Biochemist: The target is large ribosomal subunit protein uL18 from Bacteria candidate phyla, or possibly one domain of it: MKQRTKQALRKRRQQRIRAKISGSEIRPRIAVFRSHQHLYVQFIDDTKGQTLVSASDKELENGTPIEKARQLGLIAAKKAQEKHIAQAVFDRSGYAYHGRVKAIAEGIREGGLQV

The starting minibinder is: QLSEADREMLEMARGILEDAEEPDENTLEFLWDLVRGHGYNFESYSDMMEFFYEQGLITEEELKQQ

Structural biologist: All the structures are computed, and every verdict on binding is a prediction drawn from them rather than a measurement.

Biochemist: Take I16M. In the binder's first helix, I16 rests against target F33 and Y40. Does the mutation favor or disfavor binding?

Structural biologist: It strongly disfavors predicted binding. Methionine reaches the same two rings, but the pose shifts and binder N26 meets target F33. Perhaps stiff, branched isoleucine seats the helix better than a flexible chain does.

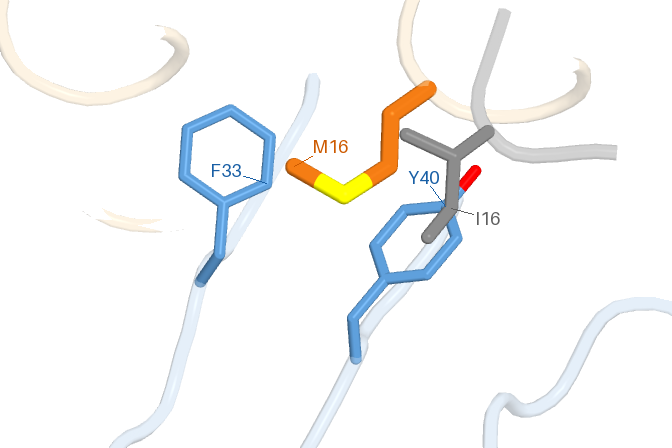
I16M beside target F33 and Y40, with the old side chain gray, the new one orange and target residues blue. Dashes in these pictures mark polar contacts in a single prediction; some don't hold up in repeat predictions, and the text doesn't count them.

Biochemist: Next, M12Q+D33E. Binder M12, in helix 1, lies against target Y40, S54 and A55. D33, in helix 2, forms a salt bridge with target R29 and touches I44. True or false: this mutant and the starting design are expected to bind about equally?

Structural biologist: False; the mutant is predicted to bind worse. Q12 keeps target S54 and A55 but loses Y40. E33 retains both partners while nearing the like-charged target D46, which loses its salt bridge to binder R36. This pair alone can't tell us which mutation is responsible.

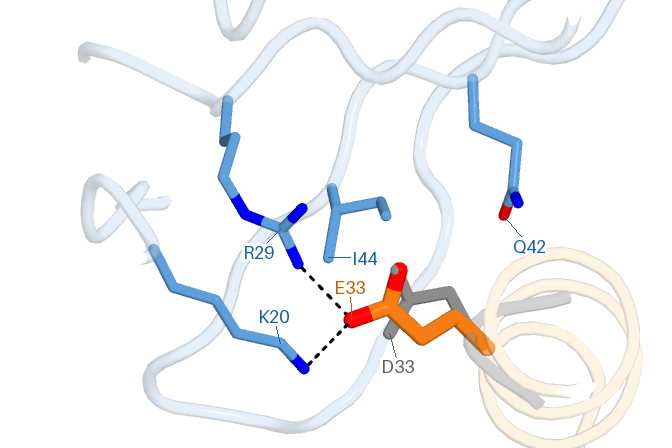
D33E with target K20, R29, Q42 and I44.

Biochemist: Then sort D33E alone, at that same contact with target R29 and I44: is it predicted to be a stronger binder, a weaker binder or no different?

Structural biologist: Stronger in the prediction, so it becomes the best design so far. E33 keeps both contacts despite lying near target D46, the pose shifts, and binder E18 gains a salt bridge to target K58. The extra methylene may let the charges pair from a more comfortable position. It also suggests M12Q was the liability in the pair.

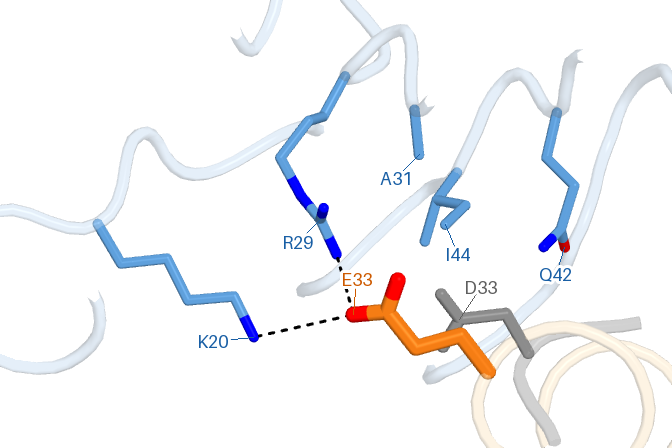
D33E among target K20, R29, A31, Q42 and I44.

Biochemist: With E33 in place, does M12H improve recognition? It replaces the methionine lying on target Y40, S54 and A55.

Structural biologist: No, predicted recognition worsens sharply, and the mutant can't be placed reliably on the target. I have no new contacts to interpret, but a rigid, polar ring may be a poor substitute for a pliable, nonpolar chain.

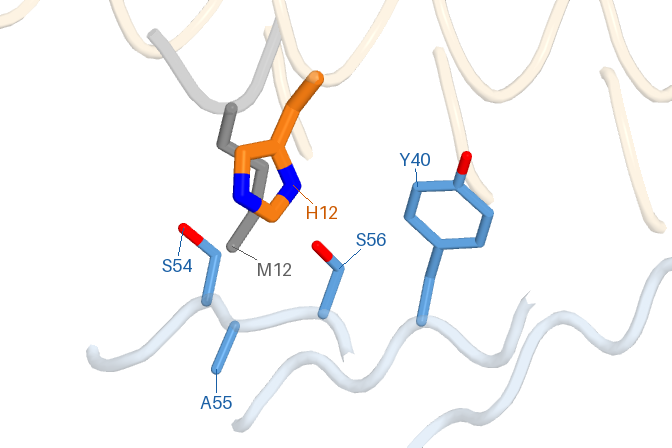
M12H near target Y40, S54, A55 and S56.

Biochemist: Rank E25K against the best design so far. E25 is in helix 2 and has no consistent partner on the target.

Structural biologist: They look equivalent in the model. Lysine finds no lasting partner either, which probably explains why reversing the charge matters so little. E25 stays.

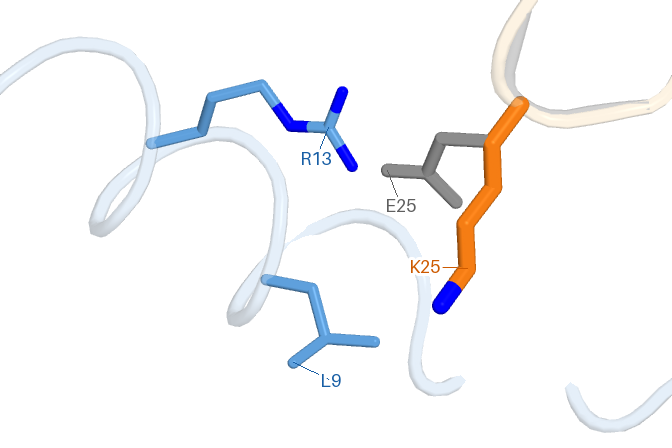
E25K near target L9 and R13, with the old binder overlaid on the new pose.

Biochemist: Evaluate G15S, in helix 1. The glycine's backbone hydrogen-bonds to target Y40.

Structural biologist: It is predicted to match the best design so far, so glycine stays. Serine touches and hydrogen-bonds to target Y40 and K58, and binder P23 gains a backbone hydrogen bond to target R4. The new bonds may only repay the cost of taking polar groups out of water.

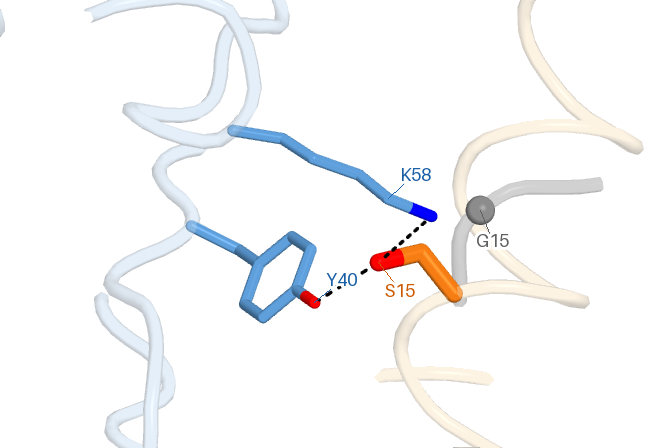
G15S with target Y40 and K58.

Biochemist: Is M12F+L34V favorable or unfavorable? Binder M12 meets target Y40, S54 and A55, while L34, in helix 2, leans on target Q42.

Structural biologist: Unfavorable for predicted binding. F12 keeps methionine's partners and adds target Q42, which V34 also touches. However, binder F30 loses its contact with target V41 and its backbone hydrogen bond to Q42. Disturbing F30 could be the cost, though I can't assign that to either mutation.

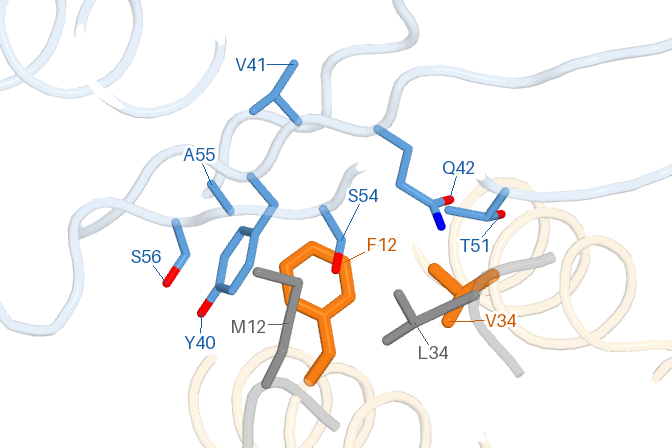
M12F+L34V with target Y40, Q42, S54, A55 and neighboring residues.

Biochemist: Binder E29, in helix 2, forms a salt bridge with target R16. Suppose I claim that E29R is predicted to bind about as well as the best design so far. True or false?

Structural biologist: False; it is predicted to bind better, and we carry it forward. The arginine hydrogen-bonds to the backbone of target R18 and lies against K20, despite their like charges. The pose shifts: binder P23 and N26 gain hydrogen bonds to target R13 and G94, while binder E18 lets go of target K58 and binder H38 leaves target T51. The benefit may come from this reseating, since charge pairing doesn't explain it.

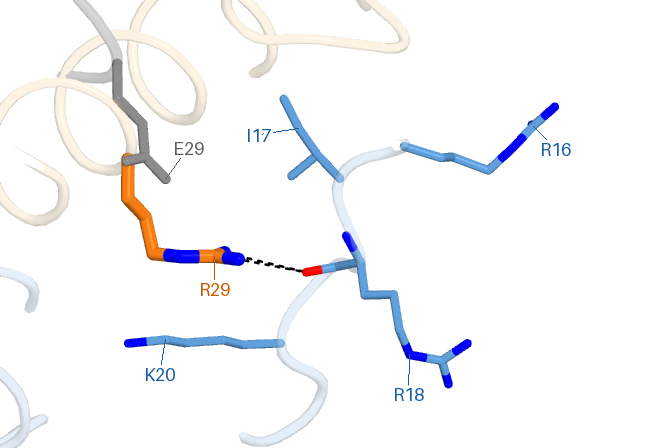
E29R beside target R16, I17, R18 and K20.

Biochemist: Where does E22L+T27A fall: stronger, weaker or unchanged? Binder E22, in the loop between the first two helices, has no regular target contact. T27, in helix 2, touches target F33.

Structural biologist: Stronger by prediction, making it the best design so far. L22 still has no steady partner. A27 stays on target F33, now joined by binder A20 and N26, and binder D19 reaches target H38. Binder M12 loses target Y40, and the recently gained P23 and N26 hydrogen bonds disappear. A smaller residue at 27 may let the binder close around F33, but neither mutation is tested alone.

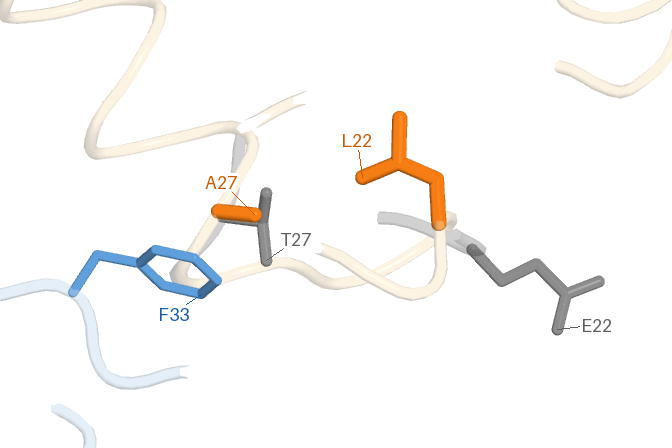
E22L+T27A, with target F33 drawn.

Biochemist: Does G37A improve recognition? G37, in helix 2, makes a backbone-to-backbone hydrogen bond with target T51.

Structural biologist: No, recognition is predicted to be much worse. Alanine touches target Q50 and T51, but the backbone bond is gone. Binder H38 also loses target T51, and binder N26 trades its contact with target F33 for a hydrogen bond to the S93 backbone. Even a methyl group seems enough to hold the helix away from this strand.

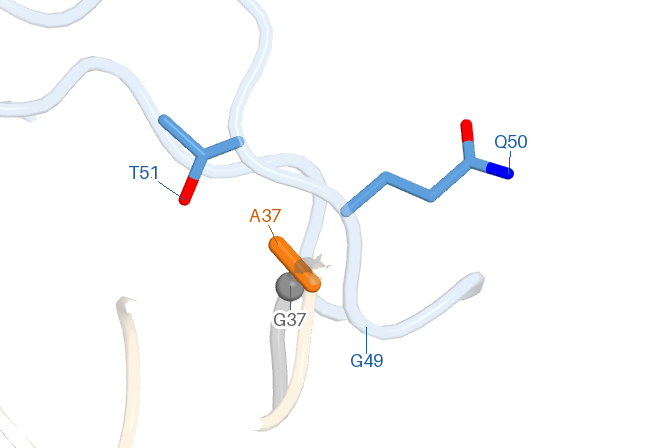
G37A against target G49, Q50 and T51, with the old binder overlaid on the new pose.

Biochemist: Which is predicted to bind more strongly, D19H or the best design so far? D19, in helix 1, hydrogen-bonds to target S35 and Y40 and touches H38.

Structural biologist: The best design so far, according to the model. Histidine only grazes target S35, Q37, H38 and Y40, and both hydrogen bonds vanish. Binder M12 regains target Y40, but binder A20 leaves target F33. A compact carboxylate is probably better shaped to accept bonds from those two hydroxyls.

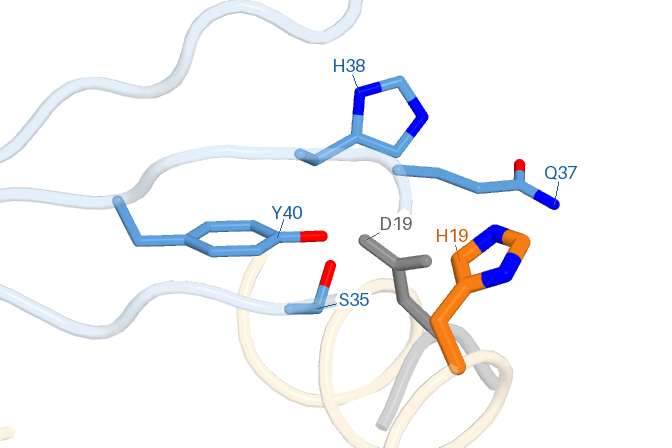
D19H with target S35, Q37, H38 and Y40.

Biochemist: How does Q55N compare? Q55 sits in helix 3, without a persistent target contact.

Structural biologist: Its predicted binding is about the same. The shorter amide doesn't engage the target either, so little would be expected to change. We keep Q55.

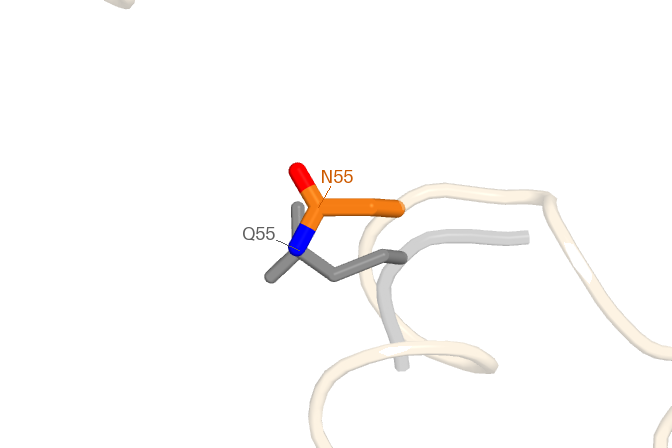
Q55N, with no target residue close enough to draw.

Biochemist: Consider G15S again, now with R29, L22 and A27 in the binder. The glycine backbone still bonds to target Y40. Does serine help or hurt?

Structural biologist: Neither, in the prediction. It preserves the backbone bond and adds side-chain hydrogen bonds to target Y40 and K58. In both backgrounds there seems to be room for serine but no net reward, so G15 remains.

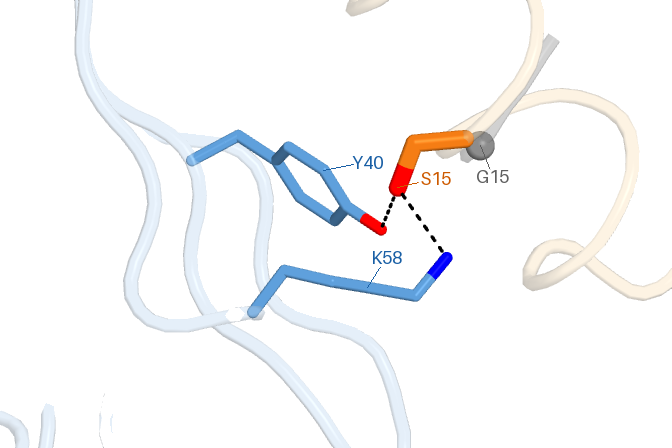
G15S beside target Y40 and K58.

Biochemist: Now F30V. In helix 2, F30 contacts target A31, V32, F33, Y40, V41 and Q42, with a backbone hydrogen bond to Q42. Is it true that the mutant and the best design so far are expected to bind about equally?

Structural biologist: False; predicted binding is far worse, and no trustworthy arrangement of the complex emerges. The phenyl ring spans neighboring target strands, and valine is presumably too small to cover that surface.

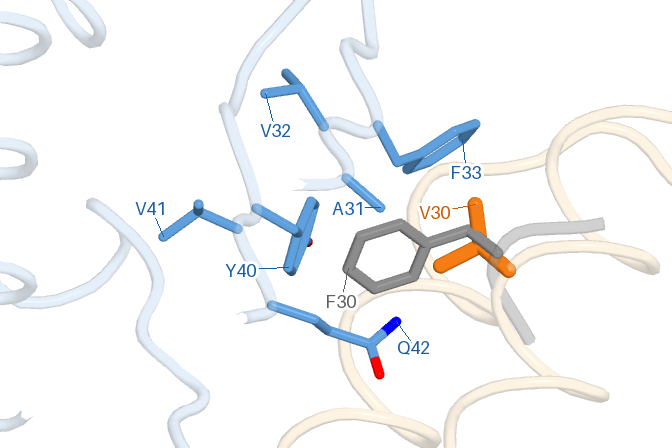
F30V with target A31, V32, F33, Y40, V41 and Q42.

Biochemist: Classify E11A+E21P as stronger, weaker or unchanged. Binder E11, in helix 1, has no stable partner, and E21, in the following loop, just brushes target H36.

Structural biologist: No predicted change, so neither is kept. Neither new residue holds a target contact. Binder E18 regains its salt bridge to target K58, while binder A20 loses target F33. Both mutated sites appear peripheral.

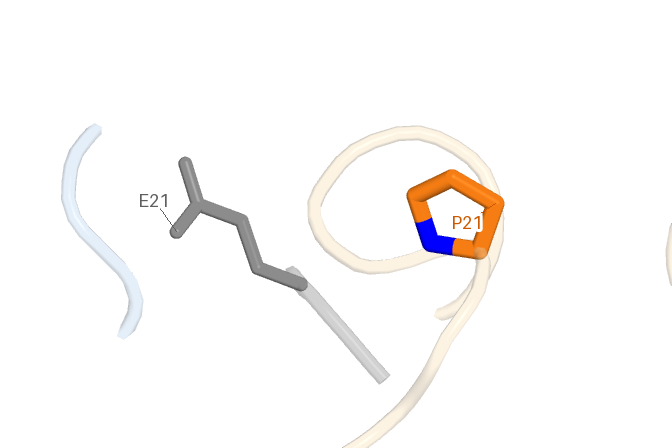
E21P with the old binder overlaid on the new pose and no target residue near enough to draw.

Biochemist: Is recognition improved by F42V? Binder F42 is in the loop after helix 2 and doesn't consistently meet the target.

Structural biologist: No, predicted recognition is unaffected, and F42 stays. Valine makes no steady contact either. Binder M12 regains target Y40, and binder R36 moves away from both target R29 and D46, perhaps shedding a repulsion along with an attraction.

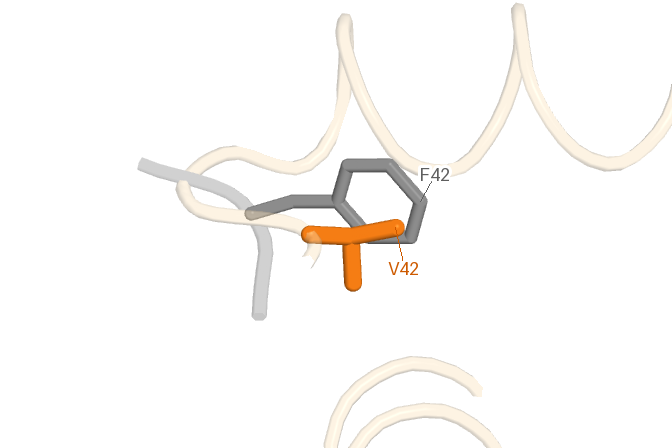
F42V, with no target residue within drawing range.

Biochemist: Rank E21N against the best design so far. This is the loop glutamate that skims target H36.

Structural biologist: The two are predicted to be equivalent, so E21 is retained. Asparagine has no regular target contact. As with proline here, losing that faint touch appears to cost little.

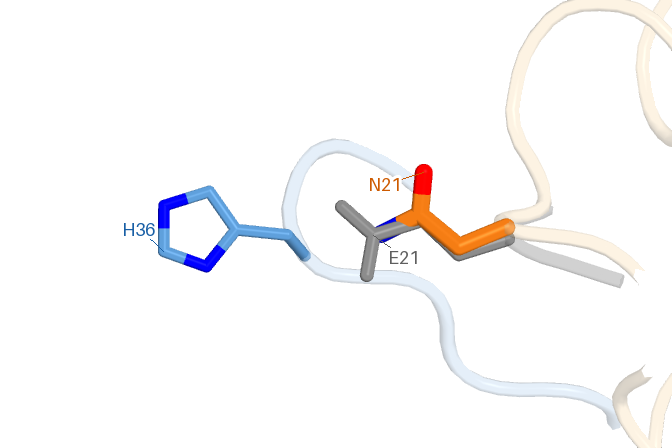
E21N near target H36.

Biochemist: Assess N26F. In helix 2, N26 nestles against target F33 and Y95.

Structural biologist: It is predicted to underperform the best design so far. The ring keeps target F33 and reaches R10 and Q14, but loses Y95. Binder A20 also leaves target F33, although binder M12 regains target Y40. The extra bulk may disturb the close fit around F33.

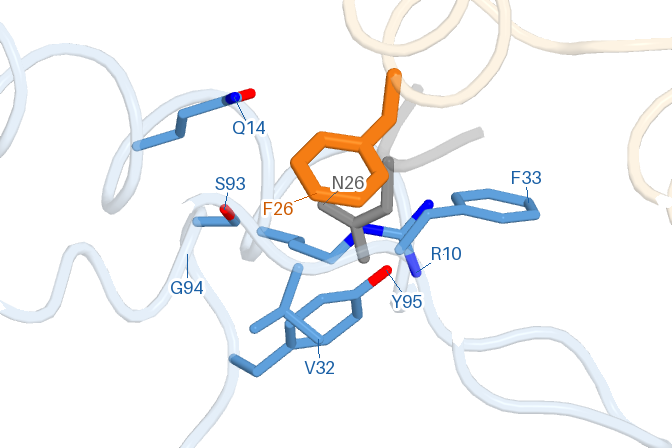
N26F among target R10, Q14, F33, Y95 and neighboring residues.

Biochemist: Which design comes out best overall?

Structural biologist: The one carrying E22L+T27A+E29R+D33E. It has a confidently modeled interface and is predicted to bind far better than the start: QLSEADREMLEMARGILEDAELPDENALRFLWELVRGHGYNFESYSDMMEFFYEQGLITEEELKQQ

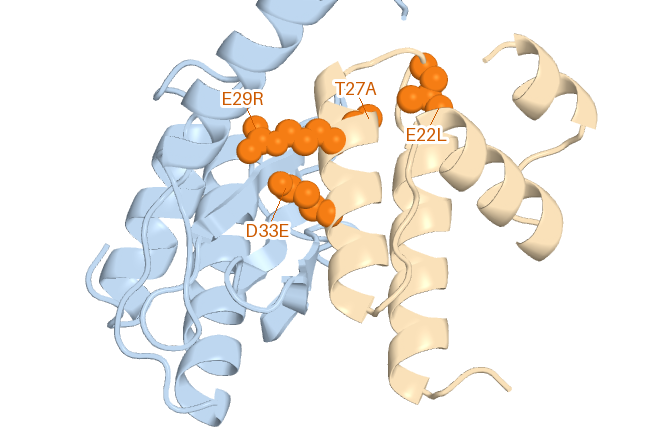
The final complex, with the target pale blue, the binder pale orange and side chains that differ from the start as orange spheres.

Biochemist: What does this target want from a binder?

Structural biologist: The predictions favor nonpolar side chains fitted closely to its strands. Binder F30 supplies a broad aromatic face, I16 a branched chain against target F33 and Y40, and M12 a flexible one over target S54 and A55. Small residues at binder positions 20, 26 and 27 gather around target F33, though A27's benefit can't be separated from L22's.

Around that core, they favor binder D19 for hydrogen bonds to target S35 and Y40, E33 for a salt bridge to target R29, and G37 for backbone contact with target T51. Arginine is preferred to glutamate at binder position 29. It pairs with target D91 in the final model, but its partners vary, so the reason is uncertain.

The models argue against shrinking binder F30, adding a side chain at 37, or putting methionine at 16, polar residues at 12, histidine at 19 or a large ring at 26. Serine at 15 and the mutations tried at 11, 21, 25, 42 and 55 leave predicted binding about where it was.